Q: The target is a thioesterase domain-containing protein from Hydrocarboniphaga effusa: MQPHPIGTTLSVEALDAIIATSPFNVWLGQQVQSIGDDGIVVRVRWREEFVGAAATGHAHGGIFAALVNSCGCYAVAAKLGRTVPTVDLRCDFHRPGKPGDLLVAAHVVKLGRTLANVDVMIRDERGQHLASGRAVYLTQP

The starting binder is a nanobody: QVQLVESGGGLVQVGGSLRLSCVVSGSYSSVSWIGWYRQAPGKRREMVADILSASWIKYAGSVKGRFTISRDNAKKTSYLQMNNVKPEDTGVYYCRLDFFDEYWGQGTQVTVSS

Folding the sequences together gives this model.
Amino acid sequence: MQPHPIGTTLSVEALDAIIATSPFNVWLGQQVQSIGDDGIVVRVRWREEFVGAAATGHAHGGIFAALVNSCGCYAVAAKLGRTVPTVDLRCDFHRPGKPGDLLVAAHVVKLGRTLANVDVMIRDERGQHLASGRAVYLTQP
Amino acid sequence: QVQLVESGGGLVQVGGSLRLSCVVSGSYSSVSWIGWYRQAPGKRREMVADILSASWIKYAGSVKGRFTISRDNAKKTSYLQMNNVKPEDTGVYYCRLDFFDEYWGQGTQVTVSS
């Protein structure tokens, strides 16, 4: 497979359209903010359904893991024009997720013929690190 | 082996302008956070500006409207344009690159004189 030339990355609109075909990811409320050469930035609107601990109002850790998986996949999809299945992911939690929008940055570390490696960082609107993760995707067609 | 090298510091008169540059060598991502921080003698290092993308830029209240942060991913460089500088802007200015790991430059001195 030939490497893609610079400028073959999907537009924000095209990637948003791919996201829109996924009921789960639509529910998550993901909105692509920007697409760079090696990654994407997604804003996620807060939903009360994210709350995992009613006593504190903090987000369930599963939301962050879902975003690592999802936004990592869409970072690869921005380069390939298609979604790819997840092989593995790991999510580390740094701070409680309080109510407020999330900023998710996904960096494509390697885009290979068989596998892609993506690093993901999740911050709140104040820039505080909430969670980070790594994901591996199958890129073999 | 990520290295950040700040440049462009020096002496500037009150009300003047100065442009700082931070060049990143080694691993770099267009979705990393790049920030500028400053430290006056005897004070804590404070955030001045932080940039992820053109649609996500944050400034300290004390510099908003006077300073502008930008980045050029092709050159792996961030710029801090400092306009209408004040004596309170004196300090060592540090560049920060942040994603999984946090990297700092060695800093560049800015001195505002009247």
């Amino acid at each position: 497979m030939q490497p893609h030339p610079i400028g073959t990355t999907l537009s924000v609109e095209a990637l948003d359209a791919i996201i829109a075909t996924s009921p789960f990811n639509v529910w998550l409320g993901q909105q692509v903010q920007s697409i760079g050469d090696d990654g994407i930035v997604v804003r996620v609107r807060w939903r009360e359904e994210f709350v995992g601990a009613a006593a504190t109002g903090h987000a369930h850790g599963g939301i962050f893991a879902a975003l690592v998986n999802s936004c990592g996949c869409y970072a690869v999809a921005a380069k390939l024009g298609r979604t790819v299945p997840t092989v593995d992911l790991r999510c580390d939690f740094h701070r409680p997720g309080k109510p407020g929008d999330l900023l998710v940055a996904a960096h494509v570390v390697k885009l290979g013929r068989t596998l892609a490696n993506v690093d993901v960082m999740i911050r709140d609107e104040r820039g505080q690190h909430l969670a980070s993760g790594r994901a591996v995707y199958l890129t073999q067609p | 082996q990520v290295q950040l090298v700040e440049s462009g510091g020096g002496l500037v008169q009150v009300g003047g302008s100065l442009r700082l540059s931070c060049v990143v060598s080694g691993s770099y991502s267009s979705v990393s956070w790049i920030g500028w921080y400053r430290q006056a003698p005897g004070k804590r290092r404070e955030m001045v500006a932080d940039i992820l993308s053109a649609s996500w830029i944050k400034y300290a209240g004390s510099v908003k409207g006077r300073f502008t942060i930008s980045r050029d991913n092709a050159k792996k460089t961030s710029y801090l344009q400092m306009n209408n500088v004040k004596p309170e802007d004196t300090g060592v200015y540090y560049c920060r690159l942040d994603f999984f790991d946090e990297y700092w430059g060695q800093g560049t001195q800015v001195t505002v004189s009247s």

Where do they meet?

A: The nanobody lies across target strands bearing Val41, Ala105, His107, Met121 and Arg123, and reaches the loops around Asp38 and Arg126. Numbering is sequential along each chain, with no antibody scheme. Every structure and binding outcome here is a computer prediction, not a measurement.

Q: Does the F100Y candidate gain or lose affinity relative to the starting design?

A: It is predicted to lose affinity. In CDR3, Phe100 rests against the target's Asp119, Met121, Ser132 and Arg134. Tyrosine's added hydroxyl may be hard to accommodate, but the candidate has no reliable placement to show why.

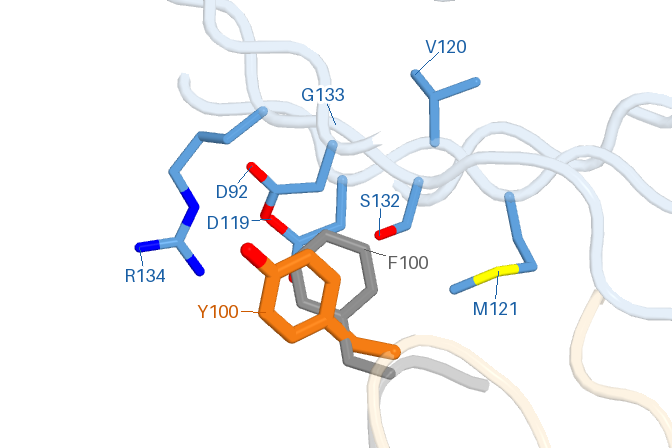
F100Y near target Asp119, Met121, Ser132 and Arg134, with the old side chain gray, the new one orange and target residues blue. Dashes in these pictures mark polar contacts in a single prediction; the text follows the consensus of the predictions, so the two can differ.

Q: Would F100L hurt binding?

A: No, it should help. Leucine keeps the target's Asp119 and Met121 while giving up Ser132 and Arg134, so a smaller nonpolar group may fit more comfortably. Elsewhere, binder Lys58 gains a hydrogen bond to the backbone of target Glu125, and binder Ser29 loses one to target His107. This candidate becomes the current lead.

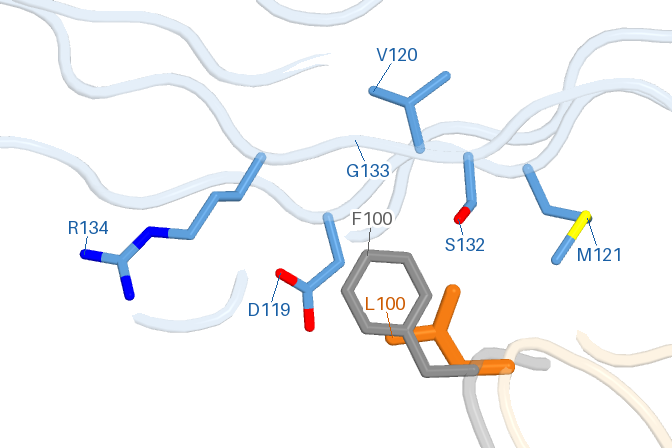
F100L near target Asp119, Met121, Ser132 and Arg134.

Q: How does V31P rate as a modification?

A: Very harmful, most likely. Val31 in CDR1 nestles among the target's Gly39, Ile40, Val41, Ala105 and His107. Proline yields no dependable pose, perhaps because its ring constrains the loop and fills that space differently.

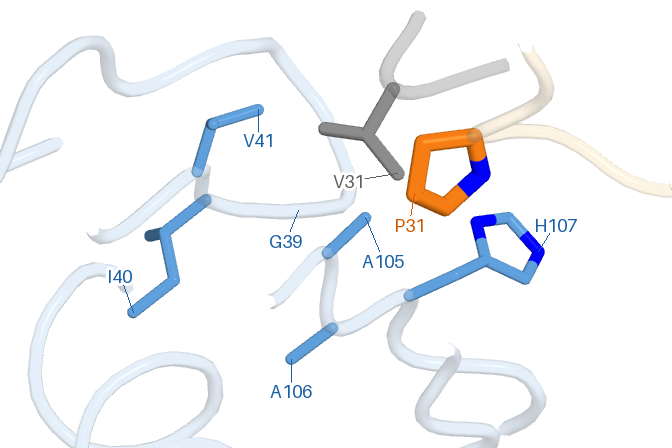
V31P beside target Gly39, Ile40, Val41, Ala105 and His107.

Q: Is S30R+S55D a stronger binder, a weaker one, or unchanged?

A: A far weaker one, by prediction, with no trustworthy pose. Binder Ser30 hydrogen-bonds to target Asp38, including through the backbone, while Ser55 in CDR2 only grazes target Gln33. Arginine might be too long to replace serine despite its complementary charge, but either mutation could be responsible.

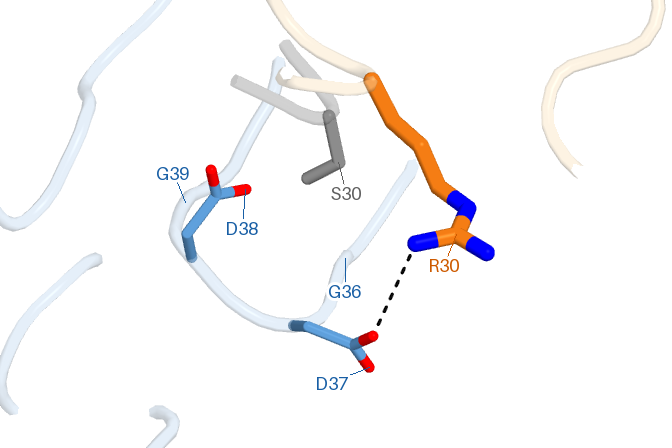
S30R beside target Gly36, Asp37, Asp38 and Gly39.

Q: How would binding shift with D101Y?

A: It would probably strengthen. Neither aspartate nor tyrosine at this CDR3 position holds a steady target contact, although binder Trp33 now meets target Gly127. Any effect is presumably indirect, through loop shape or the lost negative charge. The current lead now carries F100L+D101Y.

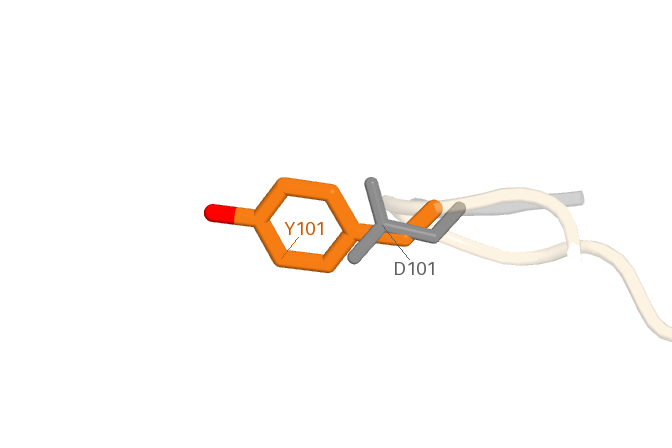
D101Y, with no target residue close enough to draw.

Q: Were this new lead to carry V31P, how would it fare?

A: Likely far worse, as before. Valine's contacts with the target's Gly39 to Val41, Ala105 and His107 again give way to an uncertain placement. The CDR3 mutation does not appear to make proline tolerable.

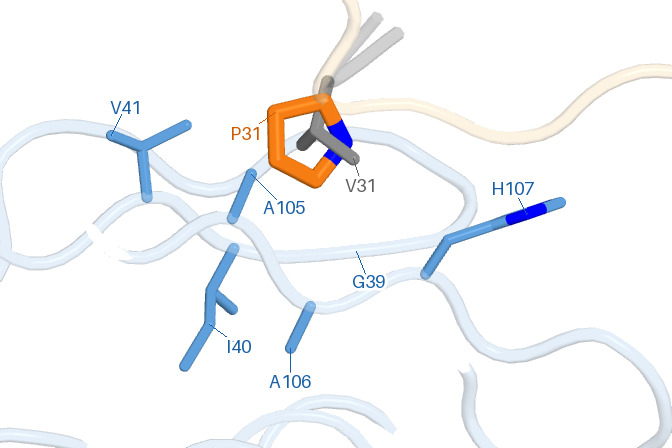
V31P laid onto the earlier design's pose, near target Gly39, Ile40, Val41, Ala105 and His107.

Q: Does S53Y gain or lose affinity against the current lead?

A: It is expected to lose a great deal. Ser53 in CDR2 just brushes target Ser34, and tyrosine leaves the docking unresolved. A large ring may not fit so close to that strand.

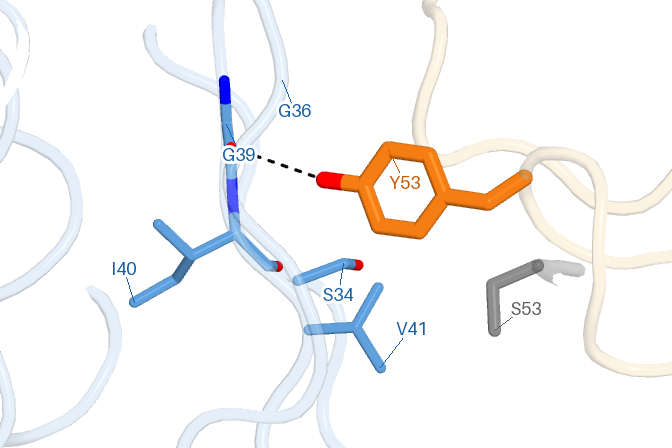
S53Y near target Ser34, Gly36 and Val41.

Q: Would S55I hurt?

A: Yes, it's predicted to hurt badly. Binder Ser55 has only a glancing contact with target Gln33, yet isoleucine gives no credible pose. That contact explains little, so the serine may matter for the shape of the CDR2 turn.

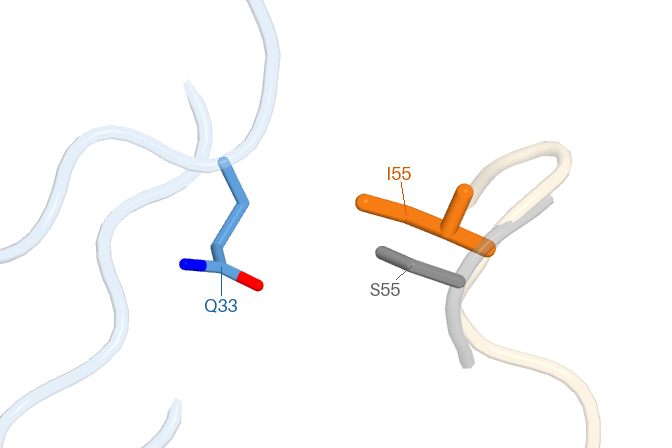
S55I beside target Gln33.

Q: How does W56L+F99S rate?

A: Very harmful, most likely. Binder Trp56 leans on target Leu103, and Phe99 covers the target's Ala105, His107, Asp119, Val120 and Met121. In the candidate the nanobody shifts, with Leu56 skimming the target's Gln33 and Ser34, and Ser99 skimming Met121 and His129.

Binder Asp50 gains a salt bridge to target Arg123, among other new contacts, but binder Val31 loses target Ala105 and binder Asp98 loses its backbone hydrogen bond to Arg123. Removing two aromatic surfaces plausibly loosens the fit, though their separate costs are unknown.

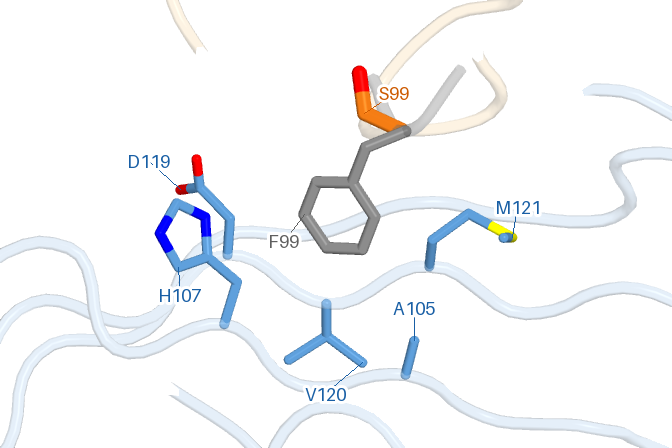
F99S near target Ala105, His107, Asp119, Val120 and Met121.

Q: Is L100V stronger, weaker or unchanged?

A: Weaker, as modelled. In the current lead, Leu100 touches only target Asp119, and valine does the same, while binder Trp33 loses target Gly127. The local contacts don't explain the drop. Leucine may simply be the best fit between shorter valine and the bulkier aromatics.

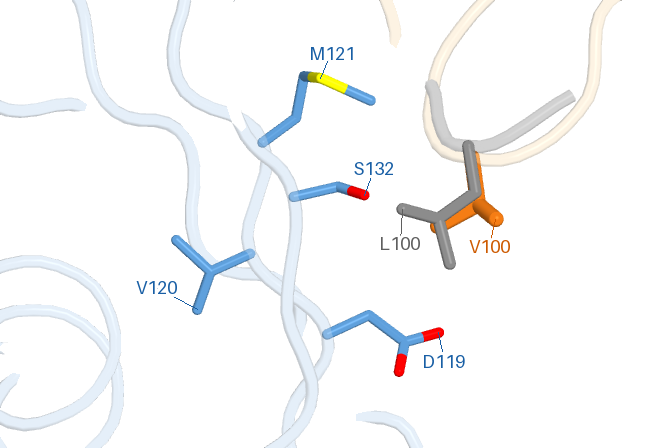
L100V near target Asp119, Val120, Met121 and Ser132.

Q: How would binding shift with S30K+S55I?

A: It would likely weaken sharply. No convincing pose remains to preserve binder Ser30's hydrogen bonds to target Asp38 or binder Ser55's light touch on target Gln33. S55I is already very damaging alone, so this says little about the lysine.

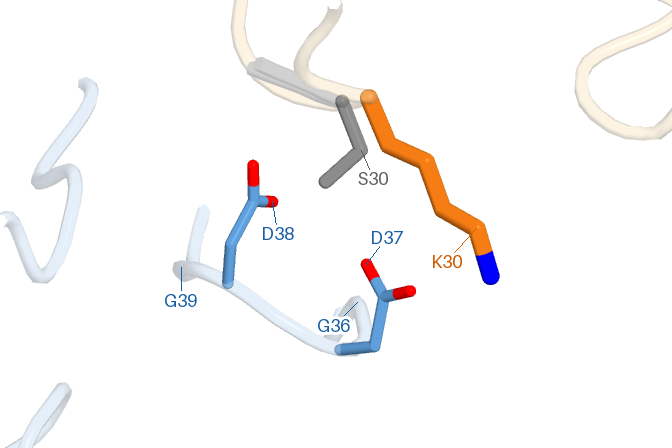
S30K beside target Gly36, Asp37, Asp38 and Gly39.

Q: How would a candidate carrying W33L+S53D fare?

A: Likely far better than the current lead. In CDR1, Trp33 lies against the target's Arg123 and Gly127, and leucine keeps only Arg123. Where binder Ser53 scarcely reaches target Ser34, aspartate fits against both Gln33 and Ser34 and hydrogen-bonds to each. Its short carboxylate seems well suited to these polar partners.

Binder Ser55 also settles against target Gln33, while binder Trp56 gains contact with target Arg126 and a hydrogen bond to the Glu125 backbone. The smaller leucine may let CDR2 sit closer, but neither mutation is tested alone, so they share the credit. Both join the current lead.

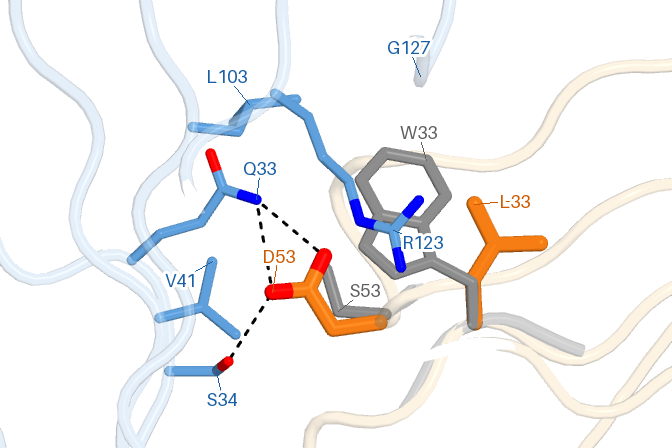
W33L+S53D among target Gln33, Ser34, Val41, Leu103, Arg123 and Gly127.

Q: Does L33D gain or lose affinity?

A: It is predicted to lose heavily. Binder Leu33 rests on target Arg123, so aspartate might seem to offer a salt bridge, but no reliable pose emerges. Since tryptophan and leucine both sit here, the position probably needs nonpolar contact, and partly burying a charge may be costly.

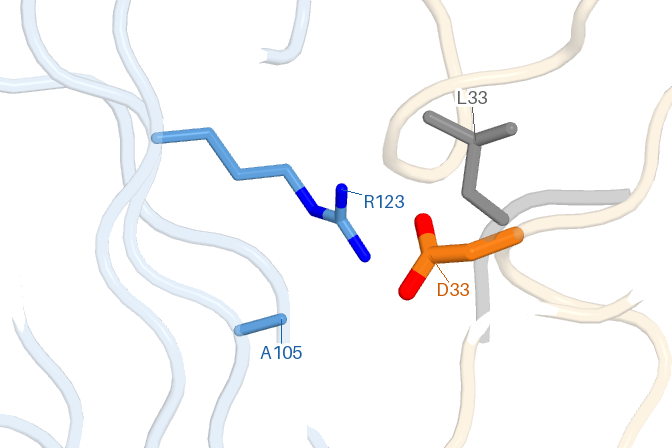
L33D laid onto the earlier design's pose, near target Ala105 and Arg123.

Q: Would V31H hurt?

A: Yes, severely, according to the prediction. Histidine keeps the target's Gly39, Ile40 and Val41, and adds hydrogen bonds to Asp38 and the backbones of Gly39 and Ile40. However, it loses valine's contacts with Ala105 and His107, and binder Ser29 loses its hydrogen bond to target Asp38. The new polar bonds apparently cannot replace a compact nonpolar fit.

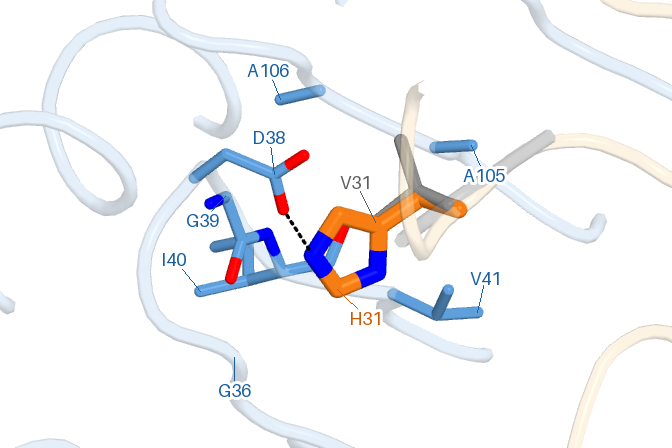
V31H near target Asp38, Gly39, Ile40, Val41 and Ala105.

Q: How does Y28S rate?

A: Neutral, most likely. Tyrosine and serine at this CDR1 position both just graze target Asp38, which suggests the ring contributes little. The current lead keeps Tyr28.

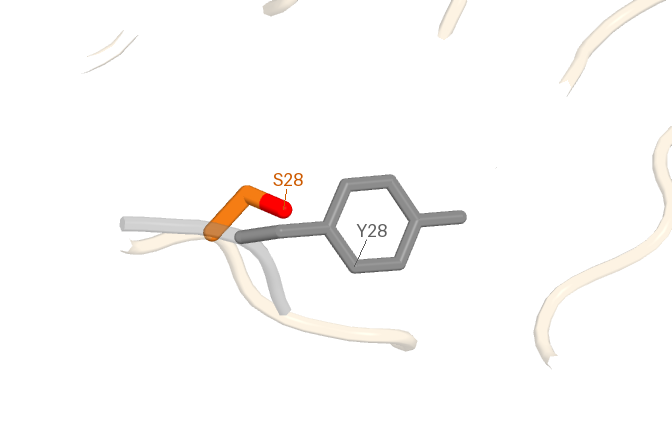
Y28S, with no target residue close enough to draw.

Q: Which design is best overall?

A: The one carrying W33L+S53D+F100L+D101Y, which has a confidently modelled interface and is predicted to bind far better than the start: QVQLVESGGGLVQVGGSLRLSCVVSGSYSSVSLIGWYRQAPGKRREMVADILDASWIKYAGSVKGRFTISRDNAKKTSYLQMNNVKPEDTGVYYCRLDFLYEYWGQGTQVTVSS

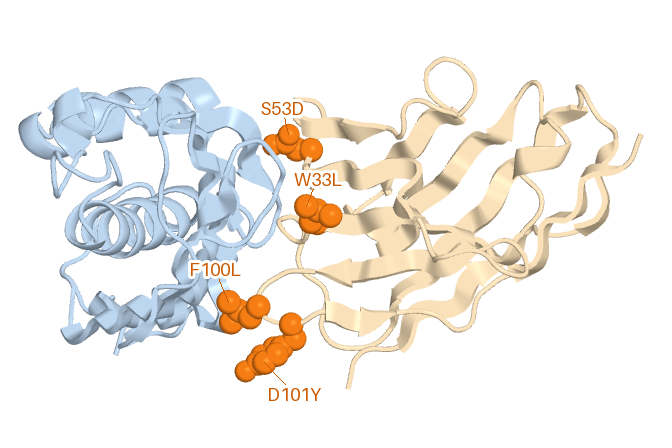
The whole final complex, with the target pale blue, the binder pale orange and side chains that differ from the start as orange spheres.

Q: What does this target want from a binder?

A: The predictions favor a nonpolar center with short polar side chains around it. Binder Val31 and Phe99 cover the target's Ala105 and His107, Leu52 meets target Val41, and Trp56 spans target Leu103 and the Glu125 to Gly127 loop. At the edges, binder Ser29 and Ser30 hydrogen-bond to target Asp38, while binder Asp98 pairs with the target's Arg123 and His129.

They also favor leucine at binder position 33 together with aspartate at 53, which bonds to the target's Gln33 and Ser34. Leucine is preferred at 100, serine at 55, and tyrosine at 101 despite no steady contact.

They disfavor proline or histidine at binder position 31, aspartate at 33, tyrosine at 53, isoleucine at 55, tyrosine or valine at 100, and shrinking 56 and 99 together. Long basic side chains at 30 appear only in weaker double mutants, so their own effect remains uncertain.